The target is the DRBM domain of the maternal effect protein staufen from Drosophila melanogaster.

Target sequence: HMKEQLLYLSKLLDFEVNFSDYPKGNHNEFLTIVTLSTHPPQICHGVGKSSEESQNDAASNALKILSK

Starting nanobody (VHH), numbered sequentially along the chain: EVQLLESGGGEVQPGGSLRLSCAASGFPADRAIMSWYRQAPGKQREWVSTIEMRGITNYAESVKGRFTISRDNAKNTLYLQMSSLRAEDTAVYYCAAFVLGDDDSDLEEYWGQGTLVTVKP

The predicted pose of the binder on its target:
């Protein structure tokens, strides 16, 4: 549910979140790139065995950046 | 214009090492995530490793502990140090950059031409 938490926080703090999924290579590996329209803008990524898993991993990493 | 140029591929014995380089131009290093991918003959391109703007790295399970991604921001050059090479690592290795465009939410994808790594049987 880290994606839902990130989206909630983006509404609260008024920034945009964009997810781009890349099912590269075999069907077991996914890369998600997430961008945040913060100042400065932030880019981070996530990986997983499914699109959902990689998106949640990317969101978790974005939440870590924002918690600083 | 963004350009990515890989080098460092070659033939190596099993258990050997190689270092790949990707000379990058046309974007600031602090606006890009950079990755290595590989494609073996007859297979789909697969993700190998990624380094974020702030230096956070991640690796495909098949290469963890054997490969190290790094980046020299002053030279705008991406590296992949490969160790303990195996036959299954034989592939064309591609450098990729995911660059934040002029729109804060827009992300542009760029690829190099590839460099061949052959691990002898």
């Amino acid at each position: 549910h880290m994606k839902e938490q990130l989206l909630y926080l983006s509404k609260l703090l008024d920034f945009e979140v964009n997810f781009s999924d890349y099912p590269k290579g075999n069907h077991n590996e996914f890369l998600t790139i997430v961008t945040l329209s913060t100042h400065p803008p932030q880019i981070c990524h996530g990986v997983g065995k499914s699109s959902e898993e990689s998106q949640n991993d990317a969101a978790s990493n974005a939440l870590k950046i924002l918690s600083k | 214009e963004v350009q990515l140029l890989e080098s460092g591929g070659g033939e190596v014995q099993p258990g050997g090492s190689l270092r790949l380089s990707c000379a990058a131009s046309g974007f600031p290093a602090d606006r890009a995530i950079m990755s290595w991918y590989r494609q073996a003959p007859g297979k789909q391109r697969e993700w190998v490793s990624t380094i974020e703007m702030r230096g956070i790295t991640n690796y495909a399970e098949s290469v963890k502990g054997r490969f190290t991604i790094s980046r020299d921001n002053a030279k705008n050059t991406l590296y992949l140090q490969m160790s303990s090479l195996r036959a299954e690592d034989t592939a064309v290795y591609y450098c990729a950059a995911f660059v934040l465009g002029d729109d804060d939410s827009d992300l542009e994808e760029y690829w190099g031409q590839g460099t061949l790594v052959t691990v002898k049987p």

All structures and outcomes here are computed predictions, and none has been confirmed by experiment.

Step 1 gives the binder T50N, L100D and E109F, and predicted binding drops. In the starting design, T50 of CDR2 rests against target H45, L100 of CDR3 lies on target T35, P41 and I43, and E109 only grazes target Y22 and K24. The variant cannot be placed reliably, so it offers no new contacts to interpret. A charged aspartate would be a poor match for the largely nonpolar patch under L100, but the three substitutions cannot be judged separately. The starting design remains the parent sequence, the one on which the next step builds.

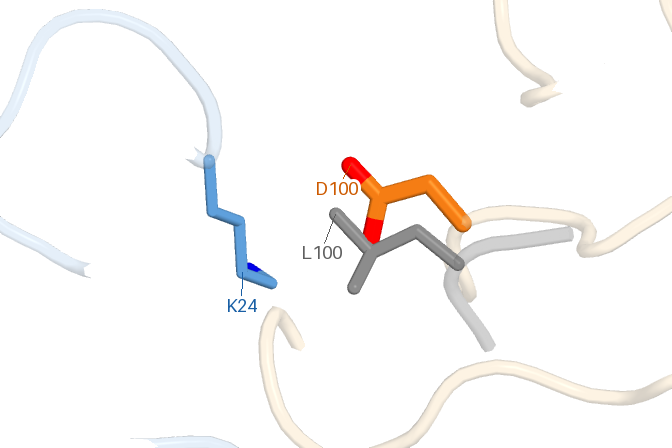
L100D near target K24, with the old binder superposed on the new pose, the old side chain in gray, the new one in orange and the target in blue. The close-ups each come from a single predicted structure, whose polar contacts are dashed; the text counts only contacts that most of the models share.

In step 2, with T50S and E52F, the binder is predicted to hold the target about as firmly. It does so in a different pose, however. Binder E52 had touched target C44 and H45, hydrogen bonding to the histidine's side chain and backbone. Phenylalanine cannot form those bonds, and F52 instead settles among target L13, F15, T38 and L66, a mostly hydrophobic group. Binder S50 leaves target H45 and just brushes L13. A similar outcome can therefore conceal a different interface. Neither substitution is kept.

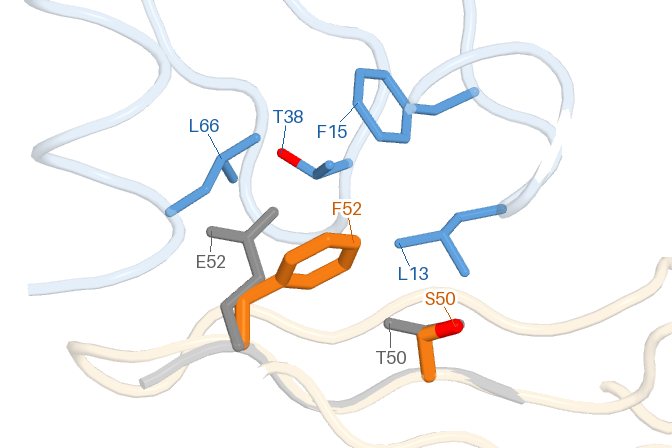
E52F and T50S with target L13, F15, T38 and L66, the old binder superposed on the new pose.

Step 3 changes the binder by L100W alone, and what follows is an impairment of predicted binding. Leucine had fitted against target T35, P41 and I43, whereas the tryptophan variant has no dependable placement. Both side chains are hydrophobic, which suggests that this patch also selects for size and shape. L100 stays.

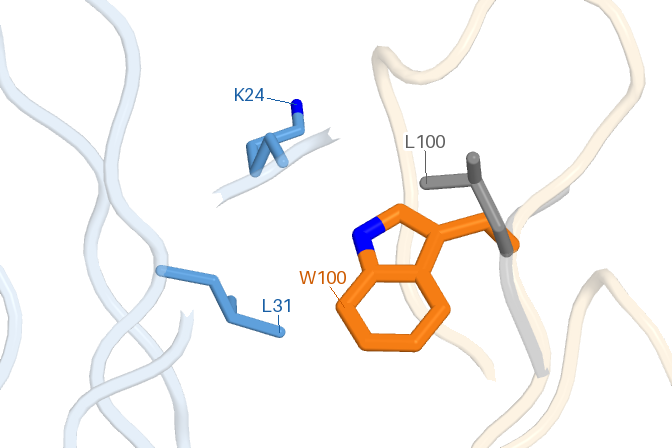
L100W with target K24 and L31, the old binder superposed on the new pose.

The variant in step 4 carries E52D, M53P and D104G, and its predicted affinity is far higher than that of the parent sequence. The shorter D52 still touches target H45 and hydrogen bonds to it, although it gives up the bond to that residue's backbone and the contact with C44. Binder P53 keeps methionine's contact with target I43 but not Q42. In CDR3, D104 had leaned on target P41, while G104 only skims S37 and P41.

Elsewhere, binder I33, T50 and N58 gain contacts with target H45, L31 and V47, respectively, while binder Q44 leaves target G25 and binder L107 leaves target I43. Proline restricts the backbone and glycine frees it, so the two loops may seat more comfortably, but no single substitution can take the credit. All three enter the parent sequence.

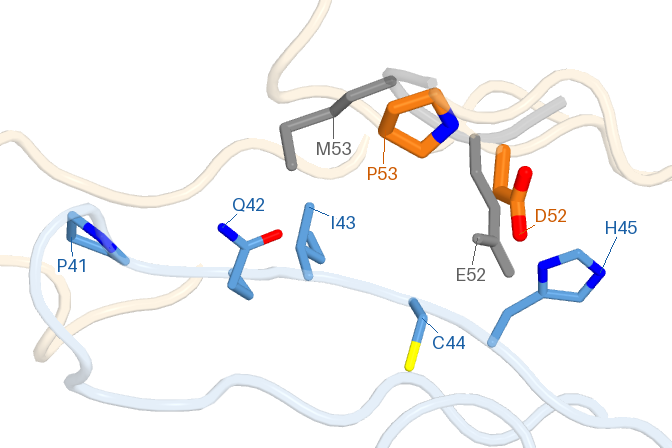
E52D and M53P beside target P41, Q42, I43, C44 and H45.

When I33T and L100V are modeled in step 5, the complex is greatly destabilized. Binder I33, in CDR1, had nestled against the target's own I33 along with I43, C44 and H45, and binder L100 had covered target T35, P41, Q42 and I43. No trustworthy pose emerges for the variant. Threonine adds polarity and valine shortens reach, so together they plausibly thin the hydrophobic cover around target I43. The pair is discarded.

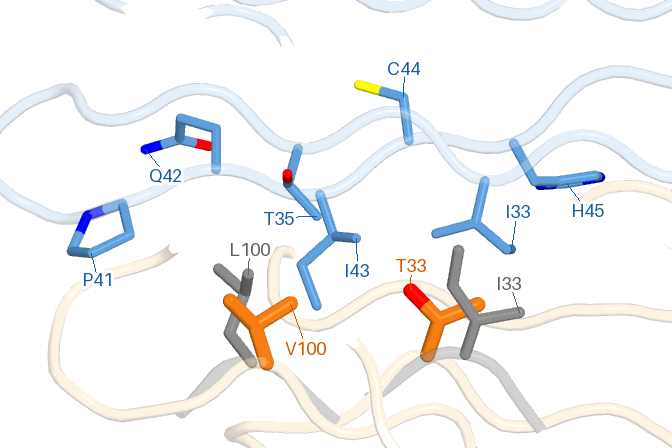
L100V and I33T with target I33, T35, P41, Q42, I43, C44 and H45.

The computed verdict on step 6, E108I, is essentially unchanged binding. Neither glutamate nor isoleucine at this CDR3 position makes lasting contact with the target, which probably explains the indifference. Some contacts shift elsewhere: for example, a backbone hydrogen bond forms between binder W47 and target K24, while one between binder R45 and target G25 disappears. The parent sequence keeps E108.

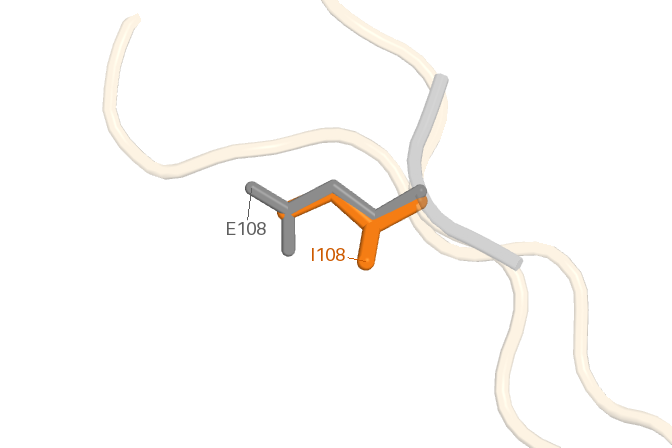
E108I, with no target residue near enough to be drawn.

Given I33V and F98Y in step 7, predicted binding drops sharply. Binder I33 had contacted target I33, I43, C44 and H45, and binder F98 had lain against target Y22 and I33. The variant's position on the target is uncertain. Both substitutions look conservative, one removing a methyl group and the other adding a hydroxyl, yet a closely packed nonpolar region may tolerate neither a gap nor a buried polar group. Either or both could be responsible, and neither is kept.

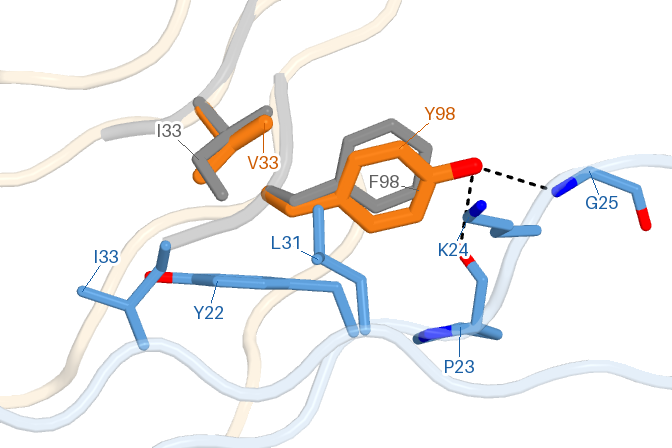
F98Y and I33V with target Y22, P23, K24, G25, L31 and I33, the old binder superposed on the new pose.

With L107W in step 8, the binder is expected to hold the target more firmly. Leucine at this CDR3 position had reached only target I33. Tryptophan preserves that contact, extends across target S20 and Y22, and hydrogen bonds to S20. The indole seems suited to this mixed surface because it combines a broad nonpolar face with an NH donor. Binder I56 also gains contact with target N61, while binder T50 loses target L31. W107 joins the parent sequence.

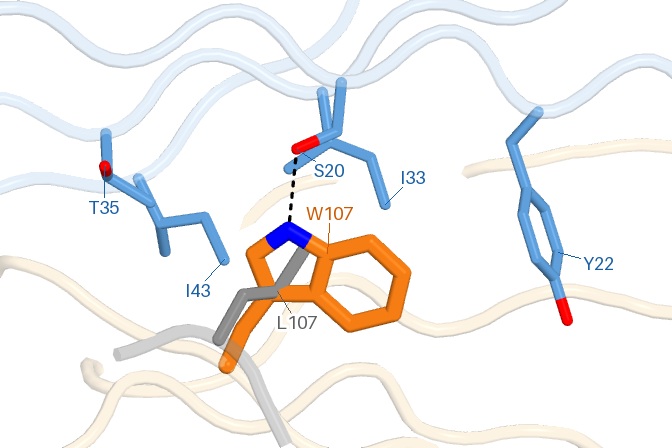
L107W with target S20, Y22, I33, T35 and I43.

Step 9 alters CDR2 by N58Q, and the predicted consequence is impaired binding. Binder N58 had hydrogen bonded to target H45 and touched V47. The longer glutamine touches both but directs its hydrogen bond to target D57. Binder I33 also loses target H45, although binder Y37 and G104 gain hydrogen bonds to target P23 and T35, respectively. One reading is that an amide positioned for H45 is worth more than these new bonds. N58 is retained.

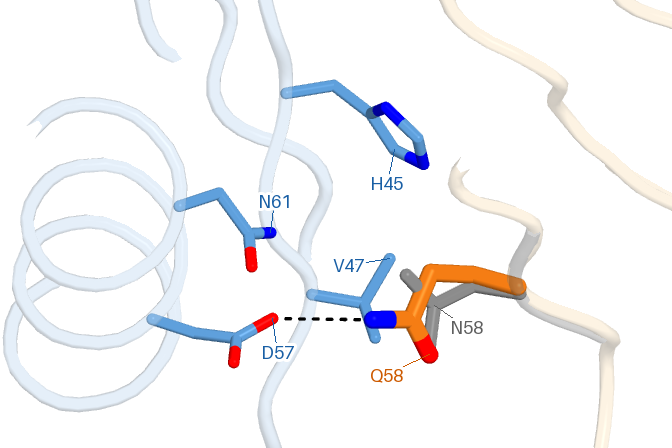
N58Q with target H45, V47, D57 and N61.

The variant in step 10 carries L100Y, and its computed affinity is lower than that of the parent sequence. Tyrosine keeps target T35, P41 and I43, loses Q42 and spreads to L36 and S37. Among other shifts, binder I33 parts from target H45 and binder P53 from target I43. The larger ring may gain its reach at the cost of neighboring packing, which would fit the earlier result with tryptophan. Leucine remains.

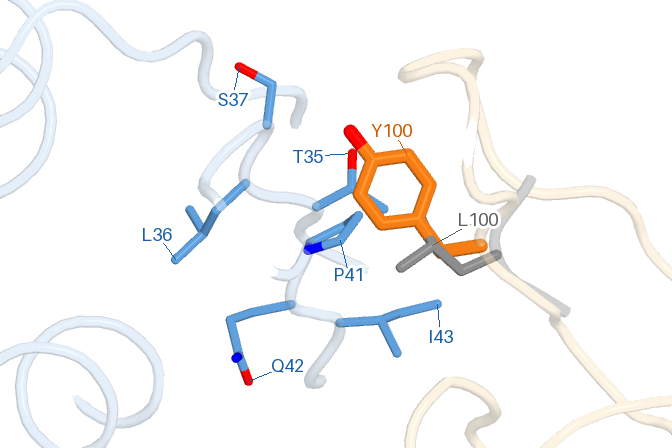
L100Y with target T35, L36, S37, P41, Q42 and I43.

When P53N is modeled in step 11, the complex is destabilized. Proline had rested on target I43, whereas asparagine finds no consistent partner. Binder I33 also loses target C44 and binder I56 loses target N61, though other contacts appear. This isolated substitution suggests that proline contributes nonpolar packing, loop rigidity or both, and the parent sequence keeps it.

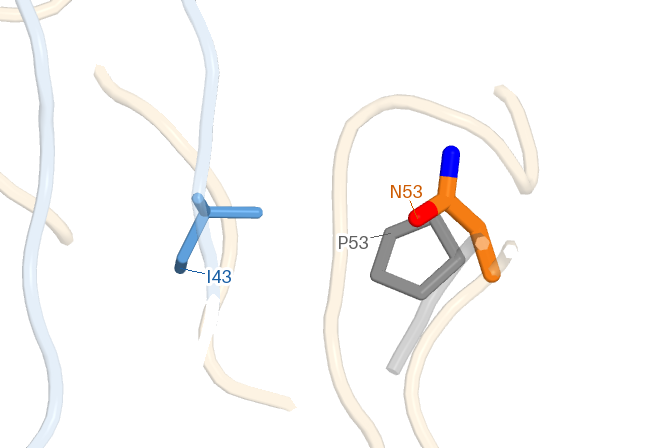
P53N beside target I43.

For G104N and S105H in step 12, the predicted verdict is about the same binding. Both CDR3 positions had made only glancing contact. Now N104 lies on target P41, while H105 touches and hydrogen bonds to target E16 and makes backbone hydrogen bonds to N18 and T35. Binder Q44 also engages target G25. The added contacts do not explain the level outcome, and the pair is not carried forward.

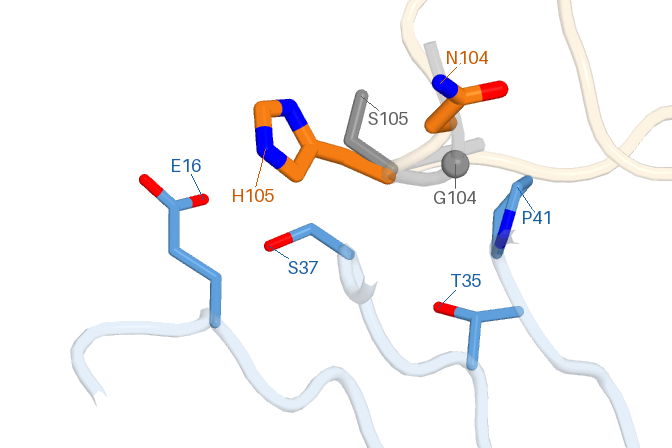
S105H and G104N with target E16, T35, S37 and P41.

Given D103G and S105E in step 13, predicted binding rises. Binder position 103 only grazes target S37, before and after. E105 lies against target E16 and makes a backbone hydrogen bond to N18, but it also brings two negative charges together, which is ordinarily unfavorable. Since H105 reached the same partners without a net gain, contacts alone do not account for the result. Glycine at 103 may relax the loop or offset the added charge, but neither substitution is tested alone. Both enter the parent sequence.

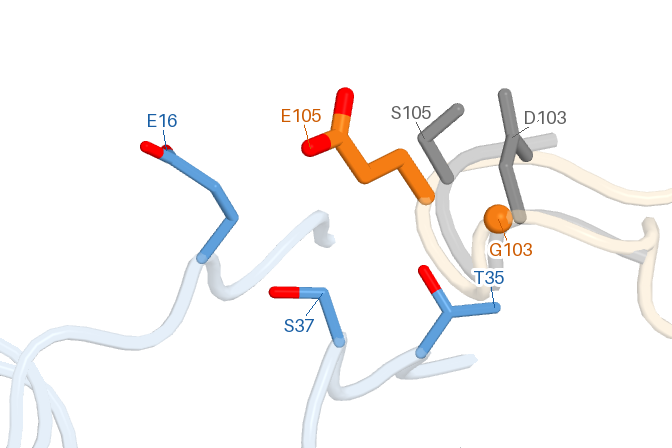
S105E and D103G with target E16, T35 and S37.

With W107L in step 14, the binder is predicted to hold the target far less firmly. Leucine again reaches only target I33, giving up the packing against S20 and Y22 and the hydrogen bond to S20. Framework contacts rearrange, with binder W47 leaving target N26 and E29, and binder I56 in CDR2 loses target N61. The reversal supports the value of the indole in a second sequence background, and W107 stays.

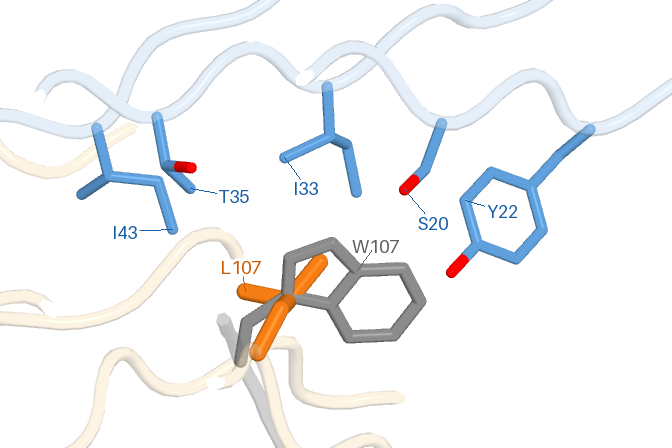
W107L with target S20, Y22, I33, T35 and I43.

The best design overall is the one from step 13, carrying E52D, M53P, D103G, D104G, S105E and L107W. It is predicted to bind far better than the starting design, and its interface is modeled with confidence.

Final sequence: EVQLLESGGGEVQPGGSLRLSCAASGFPADRAIMSWYRQAPGKQREWVSTIDPRGITNYAESVKGRFTISRDNAKNTLYLQMSSLRAEDTAVYYCAAFVLGDGGEDWEEYWGQGTLVTVKP

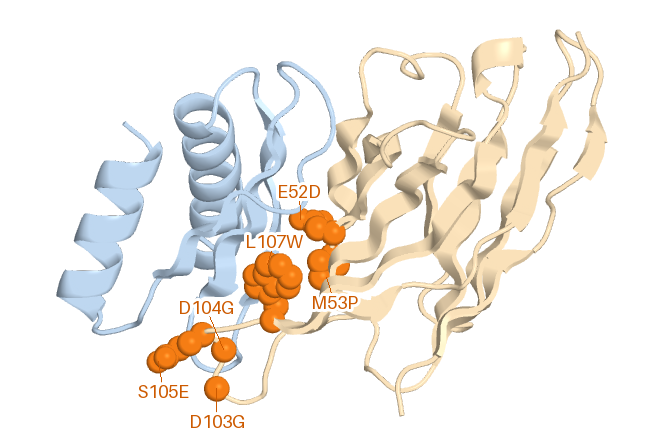
The whole final complex, with the target in pale blue, the binder in pale orange and the side chains that differ from the start as orange spheres.

The predictions favor a binder that covers the target's strands around I33 and I43 with closely fitted nonpolar side chains: isoleucine at binder position 33, proline at 53, phenylalanine at 98 and leucine at 100. At 107 they favor tryptophan, which spans target S20, Y22 and I33 and supplies a hydrogen bond. Short polar side chains, the binder's T50, D52 and N58, suit the area around target H45. Glycines at 103 and 104 and glutamate at 105 are also favored, although, like D52, they are supported only in combinations.

The predictions argue against large aromatics at binder position 100, asparagine at 53, glutamine at 58 and a return to leucine at 107. Less directly, the combined substitutions caution against shrinking binder I33 or L100, placing a charge at 100, or adding a hydroxyl to F98.